User: The target is an EthD domain-containing protein from Xylariales, or possibly one domain of it. Where does this 76-residue minibinder sit on it?

Target: MVAATVSVCYPAGVKFDMDYYIKTHMPLVQKHWAKHGLKSWKVGHYTNPEAPYAVQAWLEWEDLSQWGKATATPEAKEIFDDIANFSDKTPVTLSGTITGGASW

Starting binder: SRTMRVFRSLRRRKRALAKQGKDDEAFELFMEGFKNAEEAGDEELQLMMPQLIQMWWEVTFERRKREKKQGKKNNQ

Folding the sequences together gives this model.
Amino acid sequence: MVAATVSVCYPAGVKFDMDYYIKTHMPLVQKHWAKHGLKSWKVGHYTNPEAPYAVQAWLEWEDLSQWGKATATPEAKEIFDDIANFSDKTPVTLSGTITGGASW
Amino acid sequence: SRTMRVFRSLRRRKRALAKQGKDDEAFELFMEGFKNAEEAGDEELQLMMPQLIQMWWEVTFERRKREKKQGKKNNQ
């Protein structure tokens, strides 16, 4: 069960190594943060013209406080330092509570 | 408010360390600040703390990117 979402958005025009992101970076994130309440991740590549972002990751958490705590762990620095290995731009992050949803 | 004064102090101190290239110390300060917010029960500060990563990133990203490339070249 998840009550929080964090989006990590890389801006349009970024030089981005998607293979590294999927096969190395996101598994590293999962390795370090699953124990802190991260429950799922997925990654999208935006192809529509004039999109302000090219790549977005969605990270879903049991609770929003877990995101804050996870960023303040020693292993989080490794995650943040790894960004330069796949992206030439820093991302924008959005965090908040999930207020509703459905699936079928 | 007390939360805002603590946040601004952490932001100033972390930014100063990062500008000096003291990235490990800046991150230790961030972790200590979060722990202190937890111990004080300051939930508002805990939710604000991730904002400090974005700002620190903007200060340090290009330096770290160059350092990683130089390290790879030195191994060649």
């Amino acid at each position: 069960m998840v009550a929080a979402t964090v989006s990590v958005c890389y801006p349009a025009g970024v030089k981005f190594d998607m293979d590294y992101y999927i096969k190395t970076h996101m598994p590293l994130v999962q390795k370090h943060w699953a124990k802190h309440g991260l429950k799922s991740w997925k990654v999208g590549h935006y192809t529509n013209p004039e999109a302000p972002y090219a790549v977005q990751a969605w990270l879903e958490w049991e609770d929003l406080s877990q995101w804050g705590k996870a960023t303040a762990t020693p292993e989080a620095k490794e995650i943040f330092d790894d960004i330069a290995n796949f992206s030439d731009k820093t991302p924008v992050t959005l965090s908040g509570t999930i207020t509703g949803g459905a699936s079928w | 408010s007390r939360t805002m004064r603590v946040f601004r102090s952490l932001r100033r101190r972390k930014r100063a360390l990062a500008k000096q290239g003291k990235d490990d110390e800046a991150f230790e300060l961030f972790m200590e600040g979060f722990k202190n917010a937890e111990e004080a029960g300051d939930e508002e500060l805990q939710l604000m703390m991730p904002q400090l990563i974005q700002m620190w990133w903007e200060v340090t990203f290009e330096r770290r990117k160059r350092e990683k490339k130089q390290g790879k070249k030195n191994n060649q």

Model: The site spans helical target residues between L64 and A84, and a loop and strand from S87 to T93. Binder helices 2 and 3 face it. All structures and binding changes here are computed, and none is confirmed by measurement.

User: Each round mutates the parent sequence, the best binder so far. In helix 3, W57 rests against target F80, I83, T90 and P91. Claim: W to A at position 57 makes a better binder. Agree or disagree?

Model: Disagree; predicted binding is worse. A57 only grazes target T90, and binder I53 loses target T71. Alanine is probably too small to cover this largely nonpolar patch.

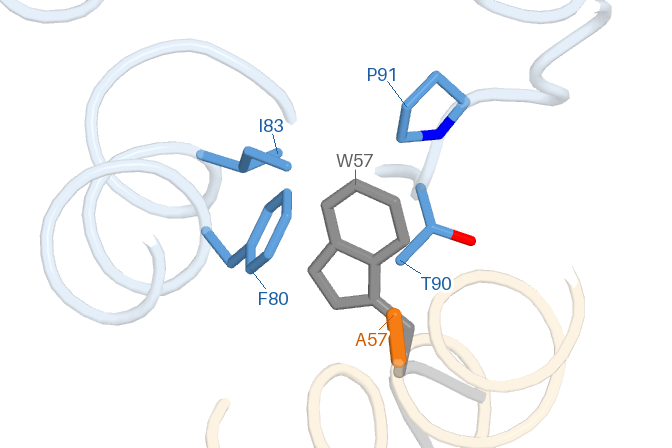
W to A at position 57 beside target F80, I83, T90 and P91, with the old side chain gray, the new one orange and target residues blue. Only one of the repeated predictions is pictured each time, with dashes for its possible hydrogen bonds; a bond that most other predictions lack is treated as absent in the text.

User: Binder T60, in helix 3, has no steady target contact. Would T to V at position 60 raise or lower binding?

Model: Neither, by prediction. Valine also stays clear of the target, which may explain the tie, although binder F30 loses its contacts.

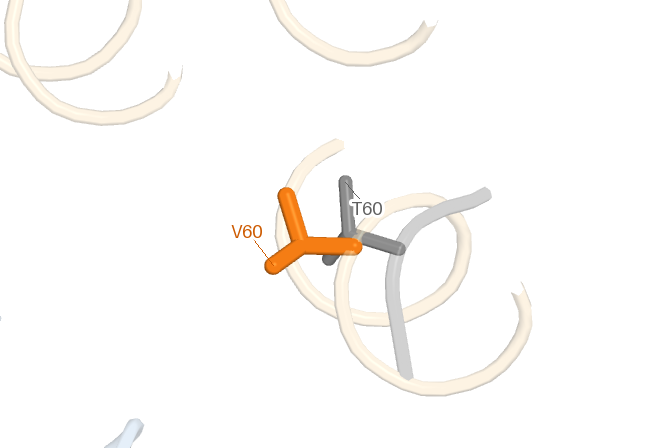
T to V at position 60, with no target residue near enough to draw.

User: Do K to R at position 35 and E to K at position 62 help it stick? K35, in helix 2, has no steady partner, and E62 brushes target D88.

Model: No, modelled binding stays roughly where it was. Neither new residue holds a target contact, so both positions seem peripheral.

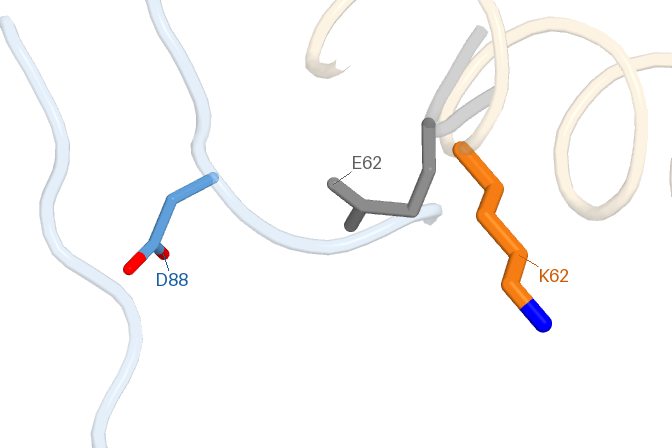
E to K at position 62, with target D88.

User: In helix 2, F30 touches target T71 and A72, while M31 covers target A72, T73 and P74. Claim: F to Q at position 30 plus M to Y at position 31 improves binding. Agree?

Model: Disagree; it is predicted to bind far worse. Q30 keeps only target A72, which Y31 scarcely reaches, and binder F27 loses target F80. Poorer nonpolar packing is plausible, but neither mutation is isolated.

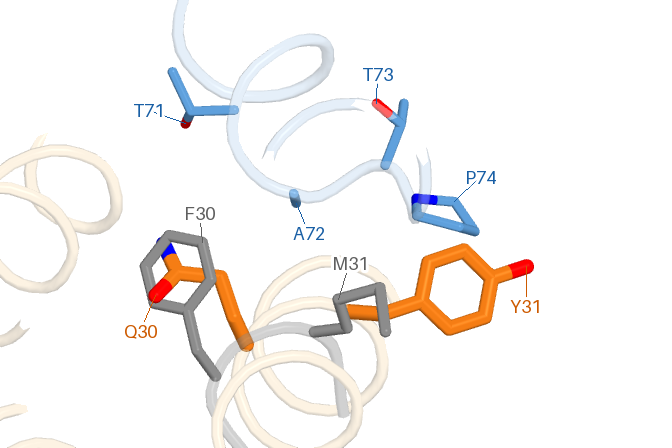
F to Q at position 30 and M to Y at position 31, with target T71 through P74.

User: In helix 3, F61 lies against target I83, A84, D88, K89 and T90, and K65 against target D88. Would F to Q at position 61 with K to R at position 65 raise or lower binding?

Model: Lower it sharply, by prediction. No reliable bound arrangement emerges, so new contacts are unknown. Losing the nonpolar ring may matter, though R65 could contribute.

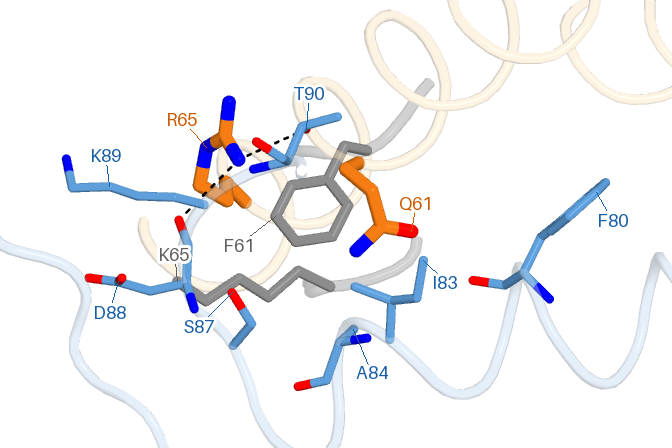
F to Q at position 61 and K to R at position 65, with target I83, A84 and S87 through T90.

User: Do D to Y at position 23 and M to V at position 31 improve the grip? In helix 2, D23 grazes target K77, and M31 spans target A72 through P74.

Model: No, computed binding is much worse. Y23 has no steady contact, and V31 only skims target A72 and T73. Valine may lack reach, though the two effects cannot be separated.

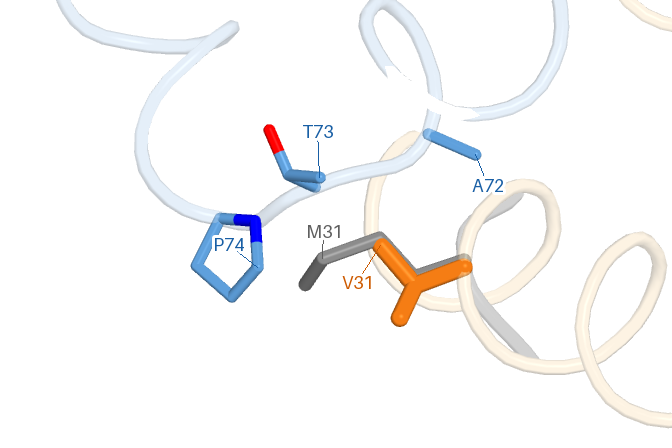
M to V at position 31, with target A72, T73 and P74.

User: Claim: F to D at position 61, replacing the ring between target I83 and T90, gives a better binder. Agree?

Model: Disagree; the prediction is far worse, and the binder cannot be placed with confidence. Burying a charge there, near target D88, is probably costly.

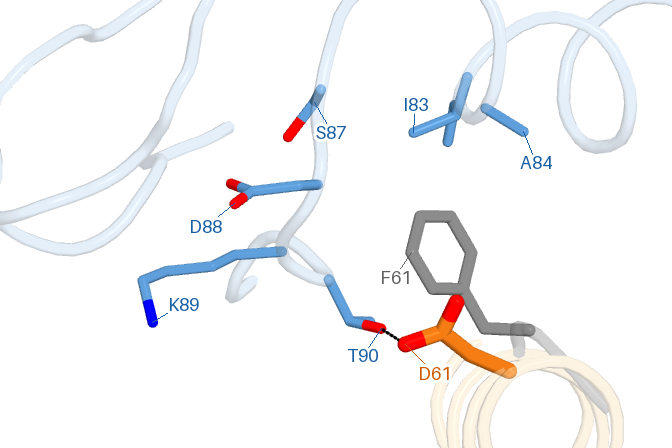
F to D at position 61, with target I83, A84 and S87 through T90.

User: Would W to L at position 57 with F to R at position 61 raise or lower binding? Both rings touch target I83 and T90.

Model: A large drop is predicted, with no dependable complex to inspect. Charged arginine may suit this patch poorly, but this round cannot apportion the loss.

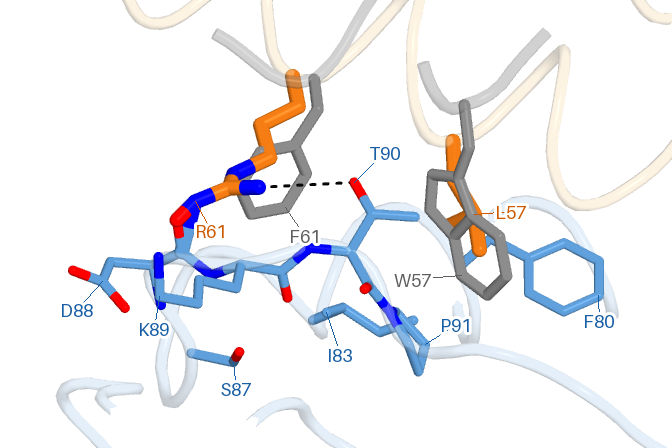
W to L at position 57 and F to R at position 61, with target F80, I83 and S87 through P91.

User: Does F to M at position 30, where the ring meets target T71 and A72, make it stick better?

Model: No, expected binding is about the same. M30 has no steady contact, but binder I53 gains target A72 and binder W57 hydrogen-bonds to the backbone of target F80, perhaps compensating.

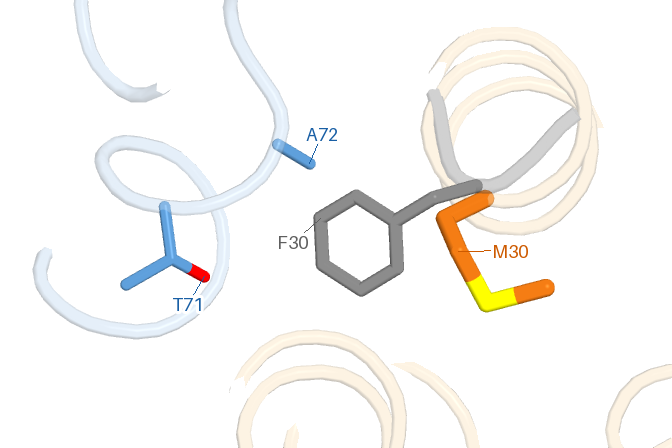
F to M at position 30, with target T71 and A72.

User: F27, in helix 2, sits against target A76, K77 and F80. Claim: F to N at position 27 is an improvement. Agree?

Model: Disagree; predicted binding is far worse. N27 keeps none of those contacts, probably being too short and polar to replace the ring.

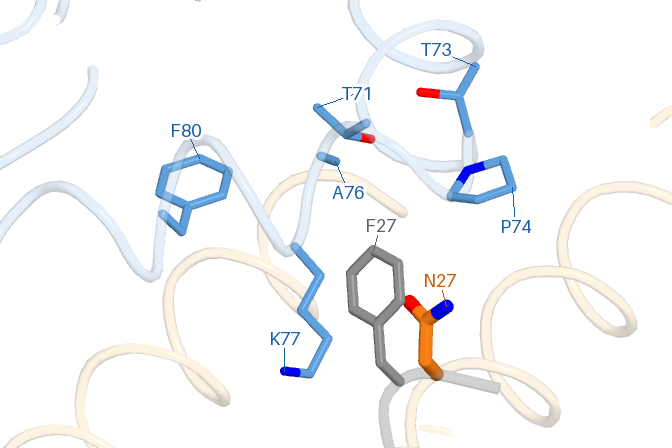
F to N at position 27, with target P74, A76, K77 and F80.

User: Would F to L at position 27 with L to R at position 47 raise or lower binding? F27 touches target A76, K77 and F80, and L47, in helix 3, touches target L64.

Model: Lower it greatly, as modelled. L27 meets target P74 and K77, R47 hardly reaches target L64, and binder D24 loses its salt bridge. Either mutation could be weakening the nonpolar packing.

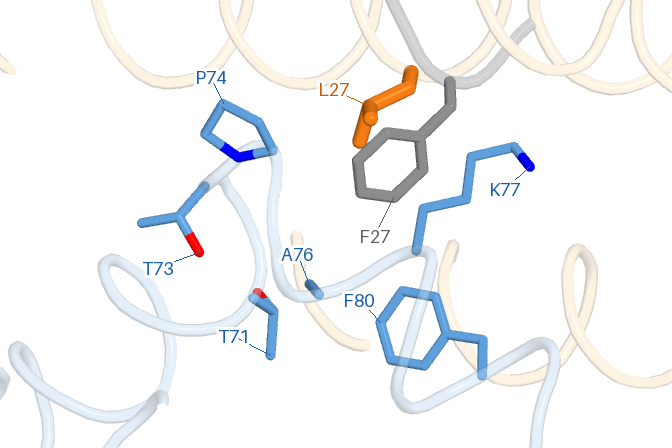
F to L at position 27, with target P74, A76, K77 and F80.

User: Does F to L at position 61 help? The ring contacts target I83, A84 and D88 through T90.

Model: No, computed binding hardly moves, so the starting binder remains the parent sequence. L61 keeps all those partners except target D88, suggesting that a sizeable nonpolar side chain suffices.

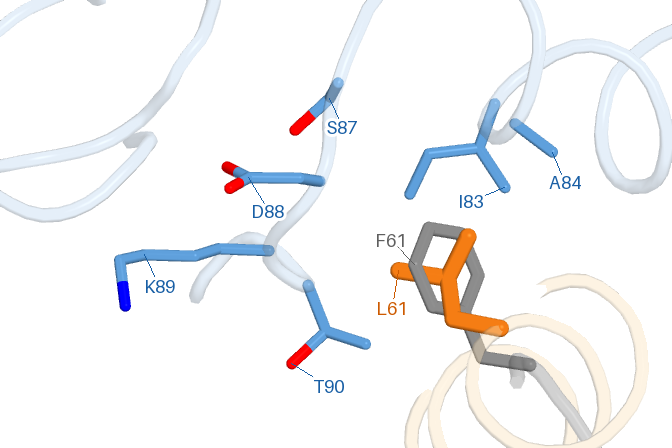
F to L at position 61, with target I83, A84 and S87 through T90.

User: In helix 2, D24 forms a salt bridge with target K77, and F30 touches target T71 and A72. Claim: D to E at position 24 plus F to Y at position 30 binds better. Agree?

Model: Agree, it is predicted to bind better and becomes the parent sequence. E24 keeps the bridge and also lies against target K77. Y30 retains the ring's contacts and hydrogen-bonds to target T71, which binder I53 no longer touches. The longer acid, the added hydroxyl or both may be responsible.

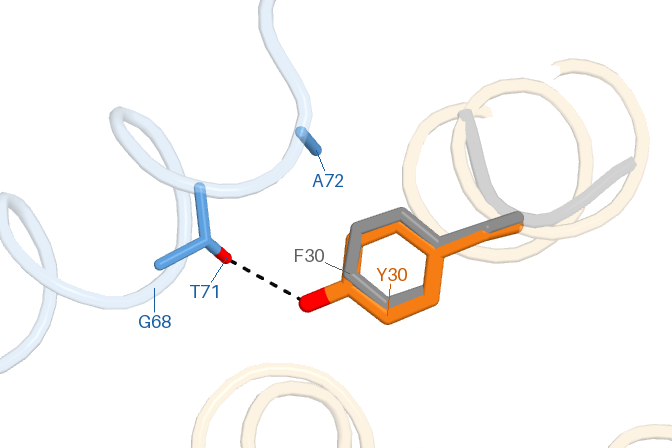
F to Y at position 30, with target G68, T71 and A72.

User: Binder F61 now touches target A84 and D88 through T90. Would F to M at position 61 raise or lower binding?

Model: Neither; little change is expected. M61 keeps those contacts and adds target I83, so flexible, nonpolar methionine seems an adequate substitute.

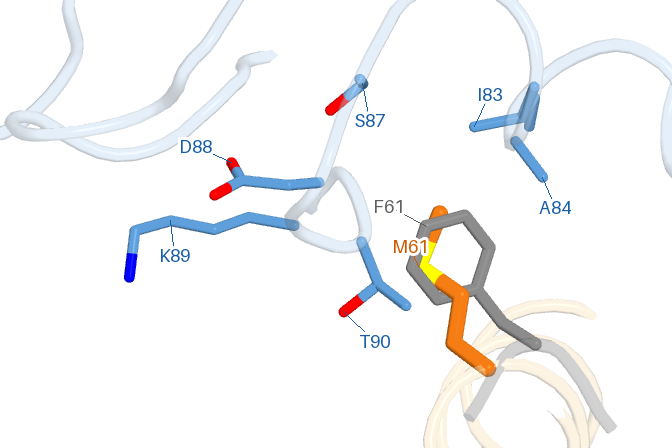
F to M at position 61, with target I83, A84 and S87 through T90.

User: Does T in place of the ring on target F80, I83, T90 and P91, that is, W to T at position 57, improve binding?

Model: No, predicted binding stays about level. T57 keeps only target T90, and the contacts do not explain why that costs so little.

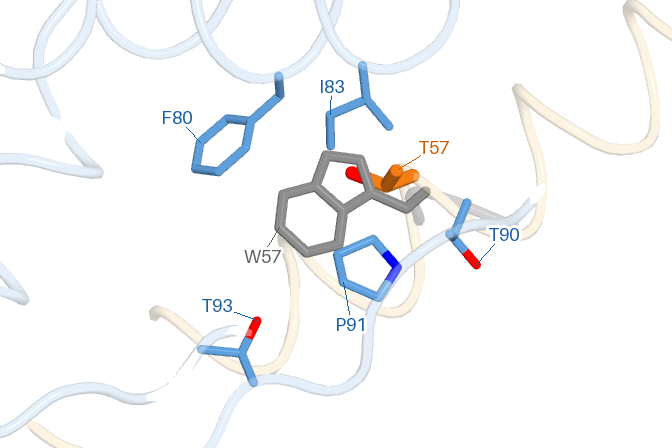
W to T at position 57, with target F80, I83, T90 and P91.

User: In helix 3, L47 touches target L64, and Q54 hydrogen-bonds to target T93 and the backbone of target P91. Claim: L to V at position 47 plus Q to M at position 54 is better. Agree?

Model: Disagree; it is computed to be about equal. V47 still reaches target L64, while M54 rests on target W67, F80 and T93. New packing may offset the lost hydrogen bonds.

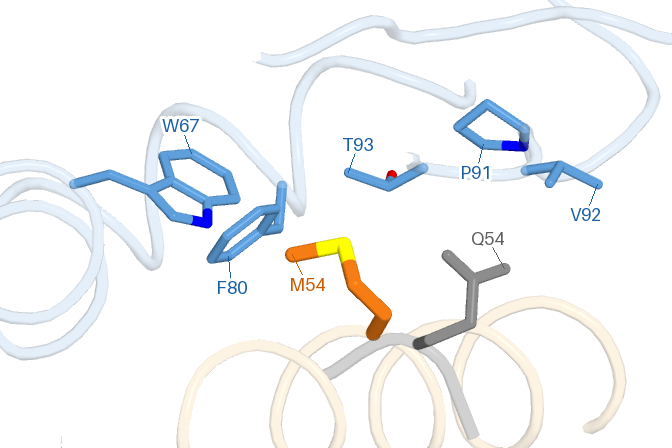
Q to M at position 54, with target W67, F80, P91 and T93.

User: Binder W57 still covers target F80, I83, T90 and P91. Would W to L at position 57 alone raise or lower binding?

Model: Raise it, by prediction, and L57 joins the parent sequence. It touches only target I83. Binder F27 gains target P74, and binder R64 no longer sits near the like charge of target K77. Leucine may let the helices settle more favorably, though its own contacts do not explain the gain.

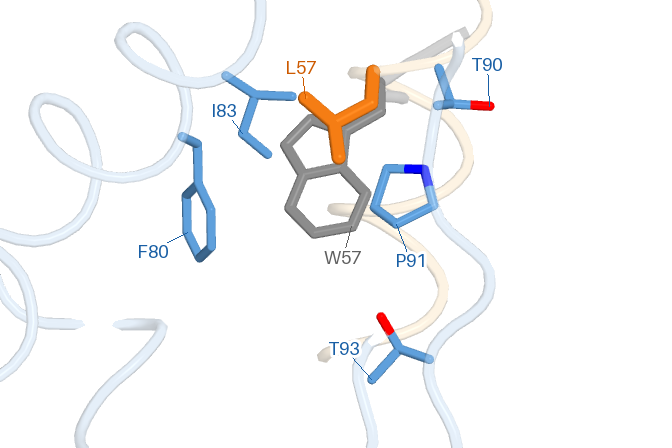
W to L at position 57, with target F80, I83, T90 and P91.

User: Do Y to L at position 30 and F to Y at position 34 make it stick better? Y30 hydrogen-bonds to target T71 and touches target A72, while F34, also in helix 2, covers target G68, K69 and A72.

Model: No, modelled binding is roughly unchanged. L30 has no steady contact, but Y34 adds a hydrogen bond to the backbone of target K69, and binder E38 forms a salt bridge with that lysine. Gains and losses may cancel.

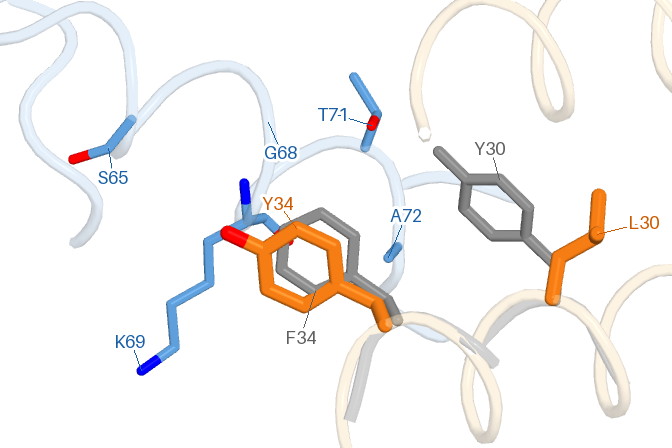
Y to L at position 30 and F to Y at position 34, with target G68, K69, T71 and A72.

User: Which design ranks best overall?

Model: The one carrying D to E at position 24, F to Y at position 30 and W to L at position 57. It is predicted to bind far better than the start, with a confidently modelled interface.

Final binder: SRTMRVFRSLRRRKRALAKQGKDEEAFELYMEGFKNAEEAGDEELQLMMPQLIQMWLEVTFERRKREKKQGKKNNQ

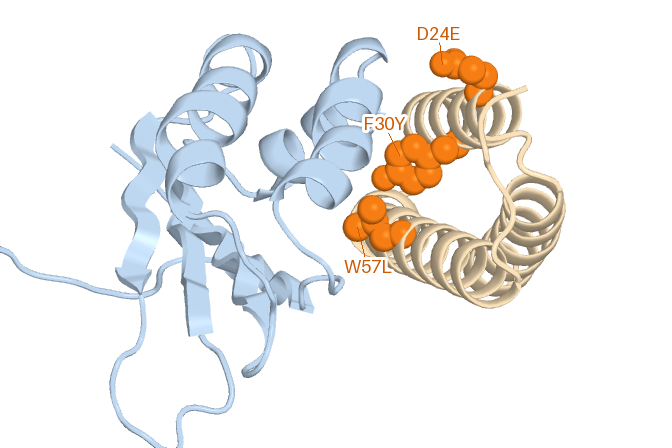
The final complex, with the target pale blue, the binder pale orange and side chains that differ from the start as orange spheres.

User: What does this target want from a binder?

Model: The predictions favor a largely nonpolar face across two helices. On binder helix 2, that means F27 against target P74, A76, K77 and F80, M31 on target A72 and P74, and an aromatic ring at 34. Binder E24 and Y30 are favored as a pair, offering a salt bridge to target K77 and a hydrogen bond to target T71.

On helix 3, position 61 needs a sizeable nonpolar side chain, such as F, L or M, against target A84 and the nearby loop. At binder position 57, leucine ranks above tryptophan, so more bulk is not always better.

The predictions argue against asparagine at 27, alanine at 57 and aspartate at 61. Glutamine or arginine at 61, tyrosine or valine at 31, and leucine at 27 with arginine at 47 also look unfavorable, though that evidence comes only from paired mutations.